# Side-chain changes in a minibinder against PyrR

The binder covers a surface of the bifunctional protein PyrR from Phycisphaerae made of a long loop and neighboring parts of helices and strands. Exposed nonpolar side chains and open backbone groups lie there among charged residues. All structures here are computed, and the effect of each change is inferred from those models rather than measured.

Target sequence: MQKVLAADDITQLIDGLARQMLAAGEVVGADPGRVVLVGIRRRGEIIAQRLAGILQQSLGFAVPVGALDITMYRDDIMGQRNIIIPIGTEMSFRIDDRIVLLVDDVLHTGRSVRAALDALVDFGRPKRIYLAVLVDRRGREYPISADFVGRAMAVGDDSRVRILLAPTDREDAAYVEEPIKGGSA

Starting binder, 94 residues: SEESEEEAEEELLGFLLQLMRVLLKKEKEIKKVFKKMKVGEEELEELFKLIKKYMPGGKEPTKEQIKEVFKQYKKVSKLFEEYEERKEREEEEQ

Predicted complex (target, then binder):
């Protein structure tokens, strides 16, 4: 397991995401309440909360933050398909006609983002959804890209990228975990 | 201010109305997950009793009714969050 981002790197990348968002005309020109952040639980929510603090200082008004739970459940009773239930989702706002900044920690295959988009449309019809990710590790299975990216990096298909963020984790860091040799062959 | 607080409350209530509708749509799936969890089944059943009590056709629930549902939803959501945290740790240890 190799650390590829230290705490200072995480801070700089989140600052960079905020700068990219502020460069978007729909964000910088928005009236209060027009732009909302929605973090994909769990670490996407932490990133969204940090972004909200940075954006508020530049915009002069608060940017609301919600959490979207898209954990997929697969078990013997449900058979062959994944299910997503909305129980962990919490927001203090409607998303209709809003600019939604959807935030996740790692963009890999795009499966999580597709699930998040499906879940969001159950709650309303946003005007626009932008996607922000701290790390884009490539390896897409869906034609999905982020509008704002903290760091793009190429890792092996069998490697895992782990983002650690306080307070859920004990530190801010990113690691690349190599699989045990022959484990995925 | 009072106006800002009223707007925030209206926004929350609007979201909660949408959430109640989504929960009803997915009731079977939610109950199956909670049955496997073996924690929170009673809290979940109370949640659906409240939603079904207040959401029969034609009328919007009152603000007080929505807030009652929201209080119960938060109890259920907390139990579910604890379960998700345990599942995530177990997957990392494997």
């Amino acid at each position: 397991m190799q650390k590829v981002l230290a705490a200072d790197d995480i801070t700089q990348l989140i600052d960079g995401l905020a700068r990219q968002m502020l460069a978007a005309g729909e964000v910088v020109g928005a009236d209060p309440g027009r732009v909302v952040l929605v973090g994909i639980r769990r670490r996407g929510e932490i990133i969204a909360q940090r972004l909200a603090g940075i954006l508020q200082q530049s915009l002069g008004f608060a940017v609301p933050v919600g959490a979207l739970d898209i954990t997929m459940y697969r078990d013997d009773i449900m058979g062959q398909r994944n299910i997503i239930i909305p129980i962990g989702t919490e927001m203090s706002f409607r998303i209709d006609d809003r600019i939604v900044l959807l935030v996740d920690d790692v963009l890999h295959t795009g499966r999580s983002v597709r699930a998040a988009l499906d879940a969001l449309v159950d709650f309303g019809r946003p005007k626009r959804i932008y996607l922000a990710v701290l790390v884009d590790r490539r390896g897409r299975e869906y034609p999905i890209s982020a509008d704002f990216v903290g760091r793009a990096m190429a890792v092996g298909d069998d490697s895992r990228v782990r983002i650690l963020l306080a307070p859920t984790d004990r530190e801010d860091a990113a690691y690349v975990e190599e699989p045990i040799k022959g484990g995925s062959a | 201010s009072e106006e800002s607080e009223e707007e925030a409350e209206e926004e929350l209530l609007g979201f909660l109305l949408q959430l109640m509708r989504v929960l009803l749509k997915k009731e079977k799936e939610i109950k199956k997950v909670f049955k496997k969890m073996k924690v929170g089944e009673e809290e979940l059943e109370e949640l659906f009793k409240l939603i079904k009590k207040y959401m029969p056709g034609g009328k919007e629930p009152t603000k007080e009714q929505i807030k009652e549902v929201f209080k119960q939803y938060k109890k259920v959501s907390k139990l579910f969050e604890e379960y998700e945290e345990r599942k995530e740790r177990e997957e990392e240890e494997q």

Helices 1 and 3 of the binder face the target. F15, Q18, L19 and V22 gather around target F123, while L23, I30, F34, V76 and F80 cover the target's I85–P86–I87 stretch. Each step modifies the baseline, the best design so far, and is compared with it.

## Step 1: F80Y and E81S

Consider F80Y with E81S: the pair makes little difference to predicted binding. In helix 3, F80 rests on target I85 and I87. Tyrosine keeps those contacts, adds target G88 and hydrogen-bonds to target D69 and Y73. Position 81 only grazes target R41 either way. The added bonds may merely repay the cost of taking polar groups out of water. The baseline stays.

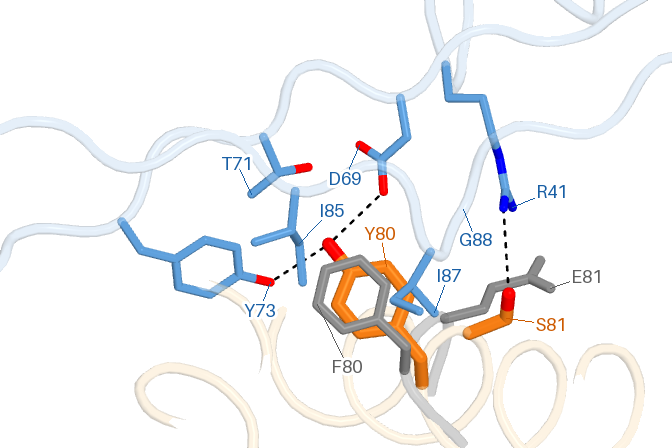
F80Y and E81S near target R41, D69, Y73, I85 and I87, with old side chains gray, new ones orange and target residues blue. Dashes in these pictures mark polar contacts in a single prediction; the text follows the consensus of the predictions, so the two can differ.

## Step 2: S77Y

Under S77Y, predicted affinity falls sharply. The small helix 3 serine lies just at the edge of target I87 and G88. Tyrosine presses against both and hydrogen-bonds to target R41, and new salt bridges appear elsewhere. These gains do not explain the loss, though a large ring may crowd the loop. Serine is kept.

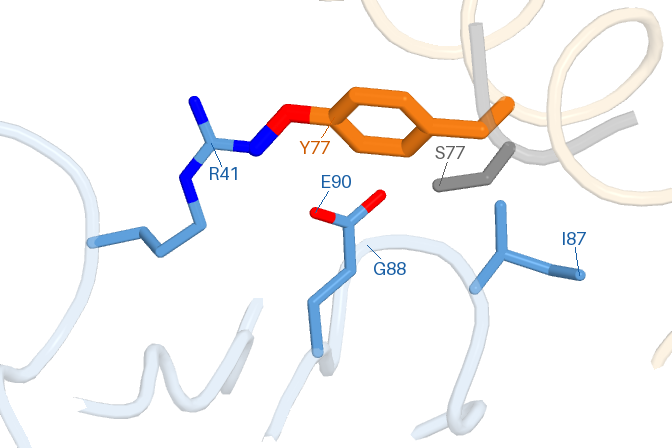
S77Y beside target R41, I87, G88 and E90.

## Step 3: L23K and F34V

Incorporating L23K and F34V is expected to reduce affinity greatly. In the baseline, these helix 1 residues cover target P86 and I87, respectively. The variant has no reliable modelled pose. A charge on a nonpolar patch and the loss of a large ring are both plausible causes, and neither change is kept.

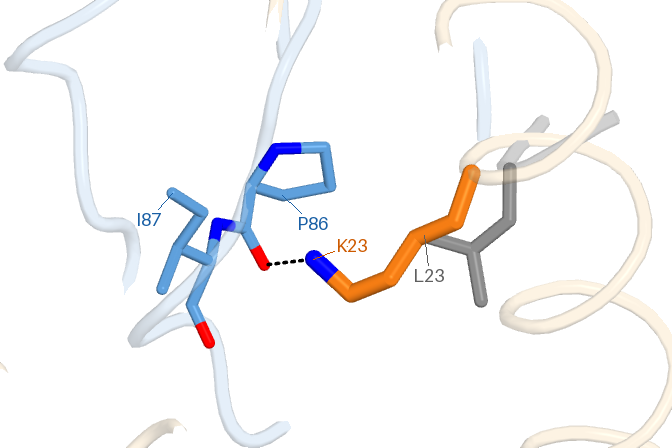
L23K beside target P86 and I87.

## Step 4: F15W and E81R

Predicted affinity after F15W and E81R is improved. F15 in helix 1 lies against target T89, E90, M91 and F123, and the larger tryptophan extends this coverage to target S92 and F93. R81 lies against target R41, despite their like charges, and hydrogen-bonds to the backbone of target G88. Binder E84 also gains a salt bridge to target R41. Broader ring packing is an appealing explanation, but either change could contribute. Both enter the baseline.

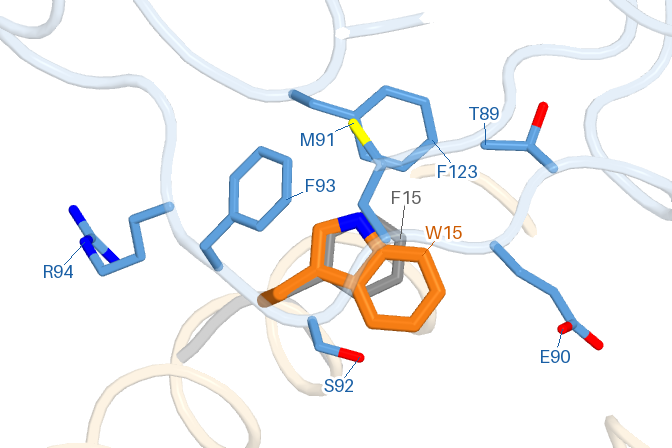
F15W among target residues T89 through R94 and F123.

## Step 5: F80K

In the F80K variant, modelled binding is stronger than in the baseline. The phenylalanine contacts target Y73, I85, I87 and G88. Lysine's hydrocarbon stem still lies along the first three, while its amino group forms a salt bridge with target D69 and a hydrogen bond to the backbone of target I87. Tyrosine, tried with E81S, reached D69 without benefit, so the positive charge probably matters. K80 is carried forward.

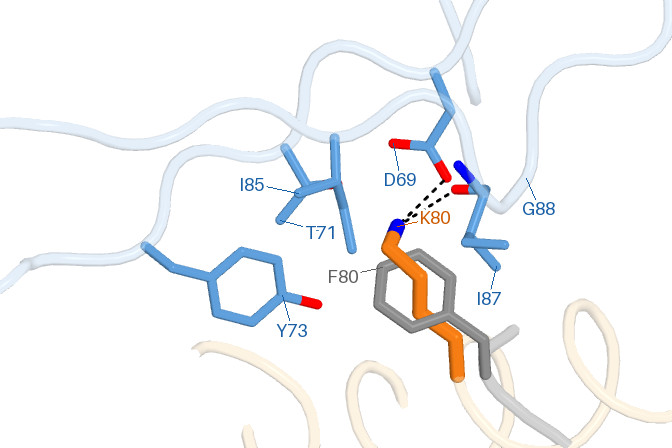
F80K among target D69, T71, Y73, I85, I87 and G88.

## Step 6: E88R

Introducing E88R leaves predicted affinity about where it was. Near the end of helix 3, a salt bridge to target R42 gives way to two neighboring positive charges. The tolerance suggests a peripheral site where water screens the interaction. The baseline retains E88.

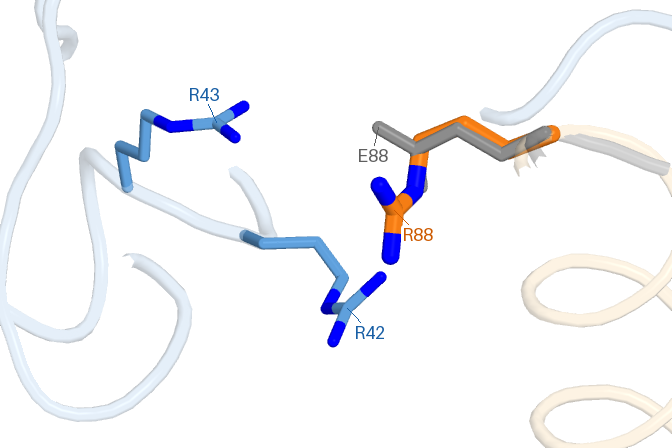
E88R near target R42 and R43.

## Step 7: W15L and E85D

Take W15L with E85D: together they badly hurt predicted binding. Leucine contacts target S92, F93 and R94 but gives up the tryptophan's hold on target T89, E90, M91 and F123. Binder V22 also leaves F123. In helix 3, D85 preserves the glutamate's salt bridge to target R42, so the lost ring is the likelier cause, although it is not tested alone. Both changes are dropped.

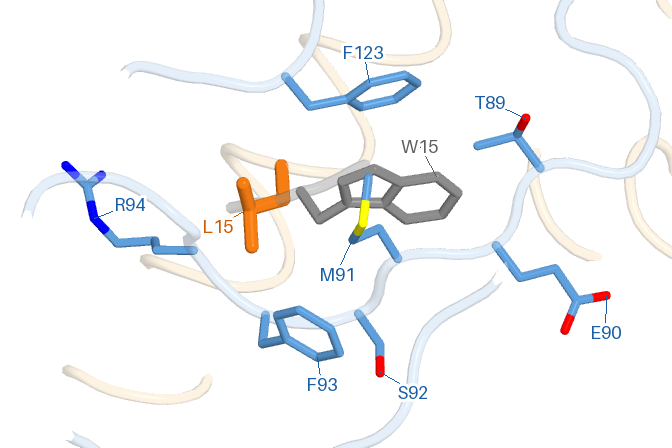
W15L among target residues T89 through R94 and F123.

## Step 8: L23F and E84A

Under L23F and E84A, computed affinity moves far downward. Phenylalanine meets the same target residues as leucine, P86 and I87. In helix 3, alanine loses the glutamate's hydrogen bonds to target T71 and Y73, although it also removes a negative charge near target D69. The lost bonds, crowding by the ring, or both could be responsible. The baseline stands.

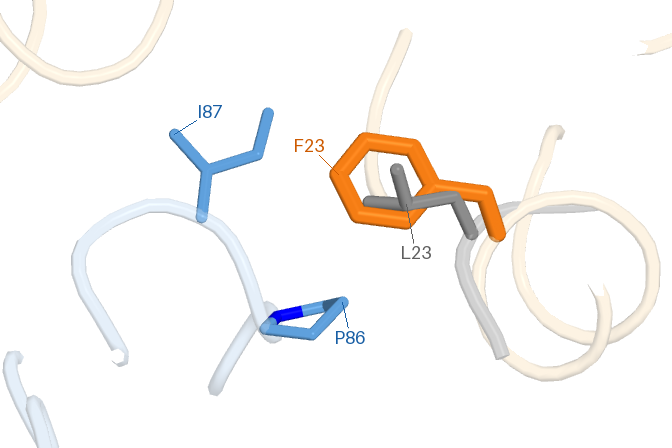
L23F beside target P86 and I87.

## Step 9: E11P and Y73K

Incorporating E11P and Y73K is predicted to cut affinity severely. E11 in helix 1 contacts target F93, bonds to the backbone of target R94 and pairs with target R98. Proline loses these interactions and may distort the helix. The binder's Y73, in helix 3, lies on target I87 and bonds to the backbone of target P86, G88 and T89. Lysine bonds to the backbone of target I87 and T89 and pairs with target E90, but lacks the ring's packing. Either change could do the damage, and neither is kept.

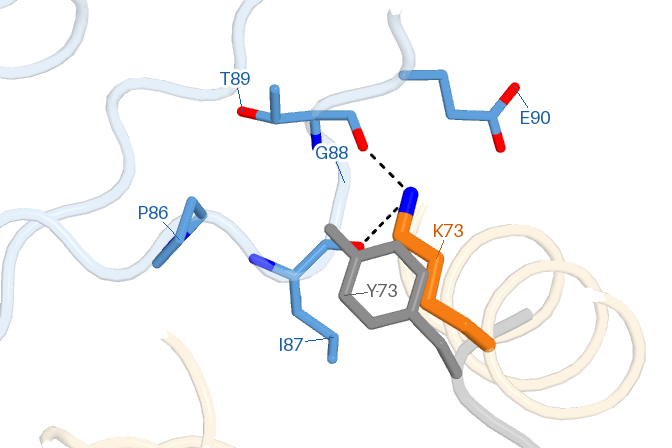
Binder Y73K along target residues P86 through E90.

## Step 10: L47G

Predicted affinity after L47G is greatly reduced. L47, in helix 2, has only glancing contact with target I87, yet the variant cannot be placed on the target with confidence. Glycine removes the side chain and favors helices poorly, so it may undermine the fold that supports the binding helices. Leucine stays.

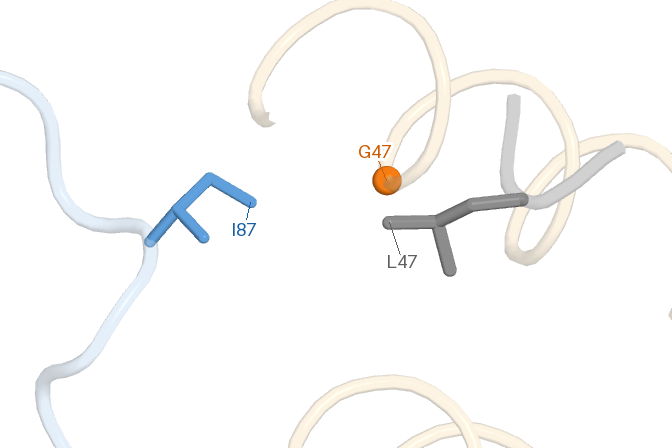
L47G near target I87, with the variant superimposed on the earlier design's pose.

## Step 11: K32H and I66K

In the variant with K32H and I66K, predicted binding is tighter than in the baseline. In helix 1, histidine replaces a salt bridge to target D75 with a hydrogen bond and rests against target I77. Position 66, in helix 3, has no persistent target contact before or after. Elsewhere, binder E11 gains a salt bridge to target R94, and binder Y73 gains contact with target T89. The ring's packing may help, but an indirect effect of K66 is also possible. Both join the baseline.

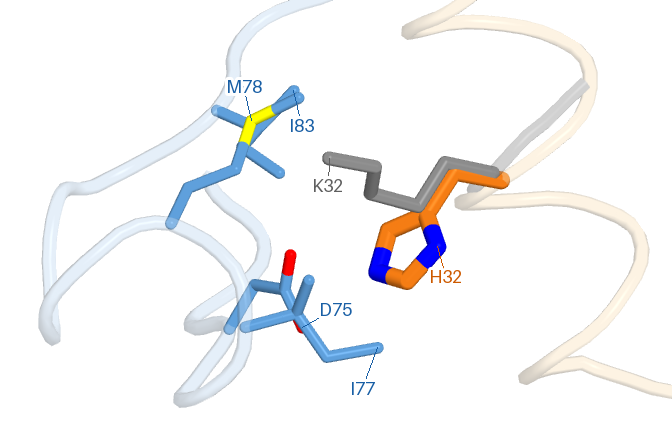
K32H near target D75, I77, M78 and I83.

## Step 12: H32F

Introducing H32F hardly alters computed affinity. Phenylalanine gives up the hydrogen bond to target D75 and the contact with target I77, lying instead against target D75 and I83. That hydrogen bond therefore seems replaceable by packing. H32 remains.

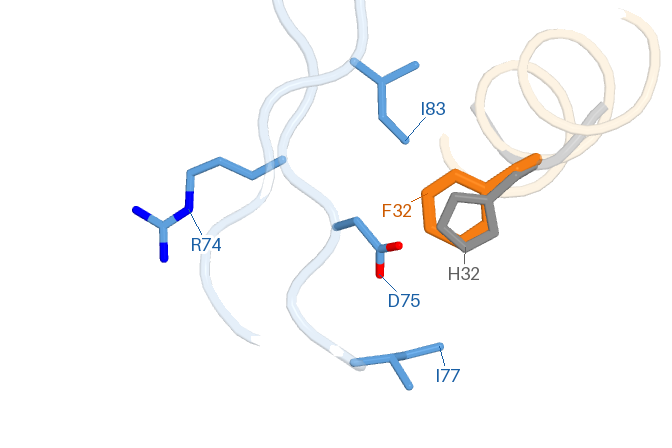
H32F near target R74, D75, I77 and I83.

## Step 13: G14A

Now consider G14A, which has little effect on predicted binding. The helix 1 glycine only brushes target R94, whereas alanine's methyl group rests against it. Alanine generally suits helices better, but neither that nor the small added contact yields a clear gain. The baseline keeps G14.

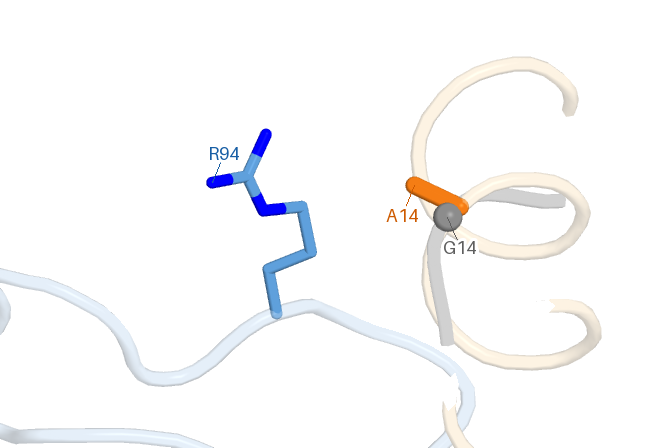
G14A beside target R94.

## Step 14: L47F and K74F

Under L47F and K74F, modelled affinity declines. Before and after, position 47 only skims target I87, and position 74 in helix 3 only skims target E90. Binder E11 loses its salt bridge to target R94, and binder F70 leaves target E90. The two rings may shift the helices, though their own target contacts offer no explanation. Neither is adopted.

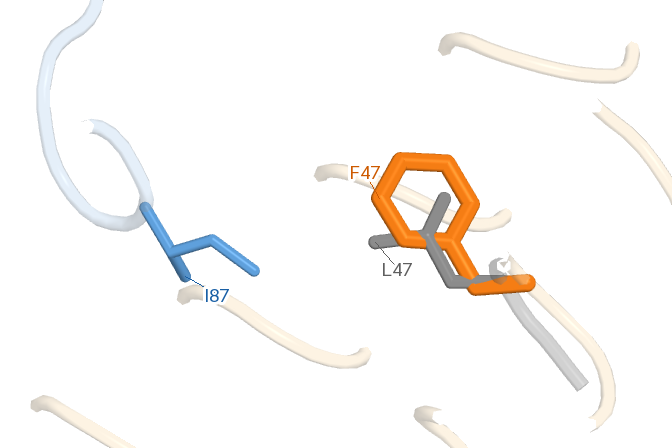
L47F near target I87.

## Step 15: R81Q

Incorporating R81Q is not expected to alter affinity appreciably. Neutral glutamine lies against target R41 and removes the pairing of like charges. Arginine thus appears dispensable here, which indirectly favors W15 as the source of the gain in step 4. R81 stays in the baseline.

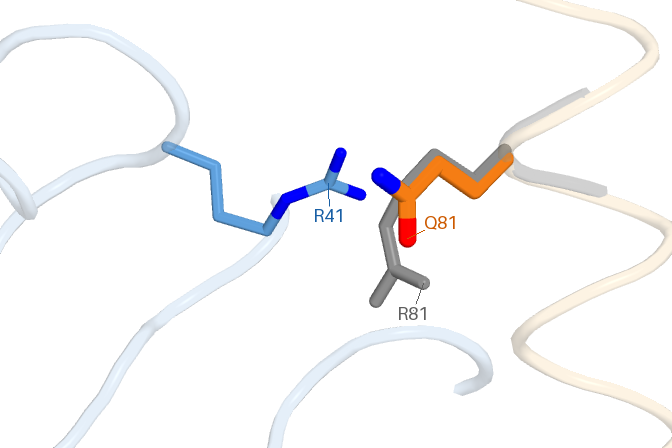
R81Q beside target R41.

## Step 16: E10V

Predicted affinity after E10V is essentially unchanged. This helix 1 glutamate is at the fringe of target R94, and valine makes no lasting target contact. Binder E11 loses its salt bridge to R94, suggesting that this bridge contributes little. E10 is retained.

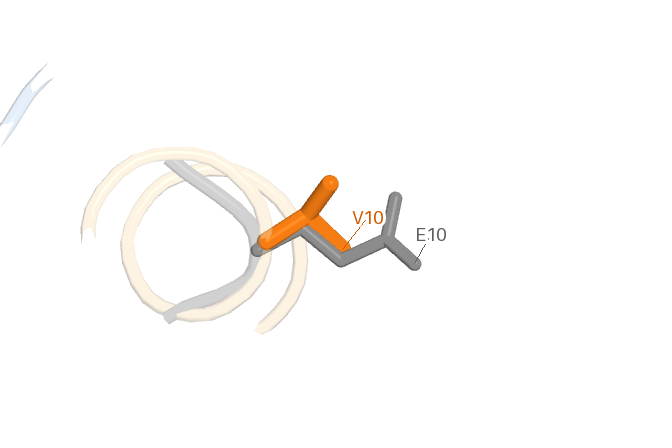
E10V, with no target residue close enough to be drawn.

## Step 17: L12Q and I30F

In the variant with L12Q and I30F, predicted binding is far weaker than in the baseline. Both sit in helix 1. Polar glutamine loses most of leucine's contact with target S92. Phenylalanine covers target I85, P86 and I87 as isoleucine does, but binder V22 and L23 lose contact with P86. The ring may wedge its neighbors away, although L12Q could share the blame. Both are discarded.

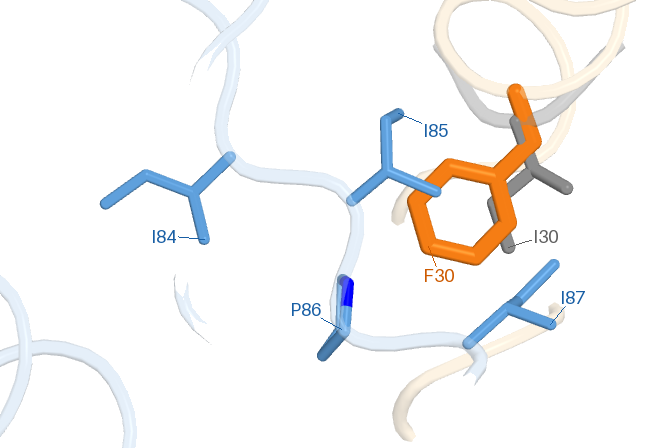
I30F beside target I84, I85, P86 and I87.

## Step 18: H32W and Y83F

Introducing H32W and Y83F leaves expected affinity much the same. Tryptophan trades histidine's contacts for packing on target R74, D75 and I83, while binder V33 and M37 lose contacts with target I83 and Y73, respectively. In helix 3, binder position 83 goes from marginal contact with target Y73 to nothing consistent. Position 32 again appears to accept different rings. The baseline is unchanged.

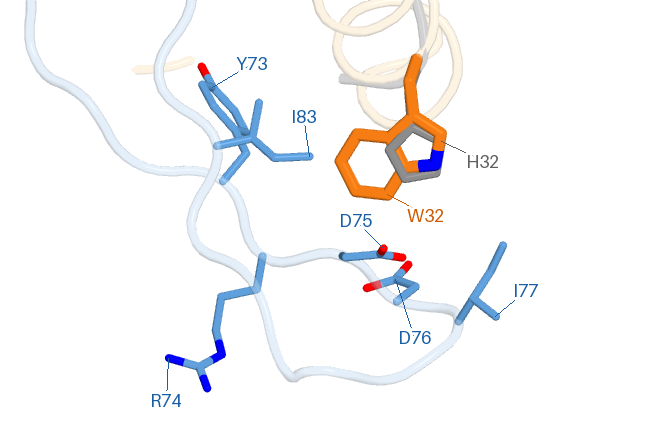
H32W near target residues Y73 through I77 and I83.

## The resulting design

The best design is the one from step 11, carrying F15W, K32H, I66K, F80K and E81R. Its predicted binding is far better than that of the starting binder, and its interface is modelled with confidence.

Final sequence: SEESEEEAEEELLGWLLQLMRVLLKKEKEIKHVFKKMKVGEEELEELFKLIKKYMPGGKEPTKEQKKEVFKQYKKVSKLKREYEERKEREEEEQ

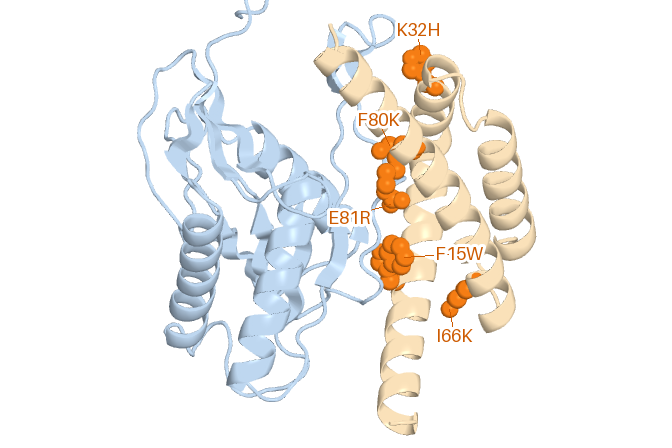
The whole final complex, with the target pale blue, the binder pale orange and the side chains that differ from the start as orange spheres.

## What this target wants from a binder

The predictions favor a large aromatic residue at binder position 15, where tryptophan spans target T89 through F93 and F123. They also favor lysine at 80, whose stem covers nonpolar surface while its tip pairs with target D69. F80K is the only improvement that comes from a single change.

Around target I85, P86 and I87, the models favor keeping the nonpolar set of L23, I30 and F34, with a small serine at 77. The binder's E11, Y73 and E84 supply hydrogen bonds, and L12 covers target S92. Apart from position 77, the evidence for these residues comes from paired changes, so their individual importance is uncertain. Histidine, phenylalanine and tryptophan fare similarly at 32, and positions 10, 14, 81 and 88 tolerate the alternatives tried.

The predictions argue against tyrosine at 77 and glycine at 47, and more tentatively against extra bulk at 23 or 30, charge at 23, a smaller side chain at 15 or 34, and proline at 11. On this surface, they favor side chains that fit the loop closely over those that simply add contacts.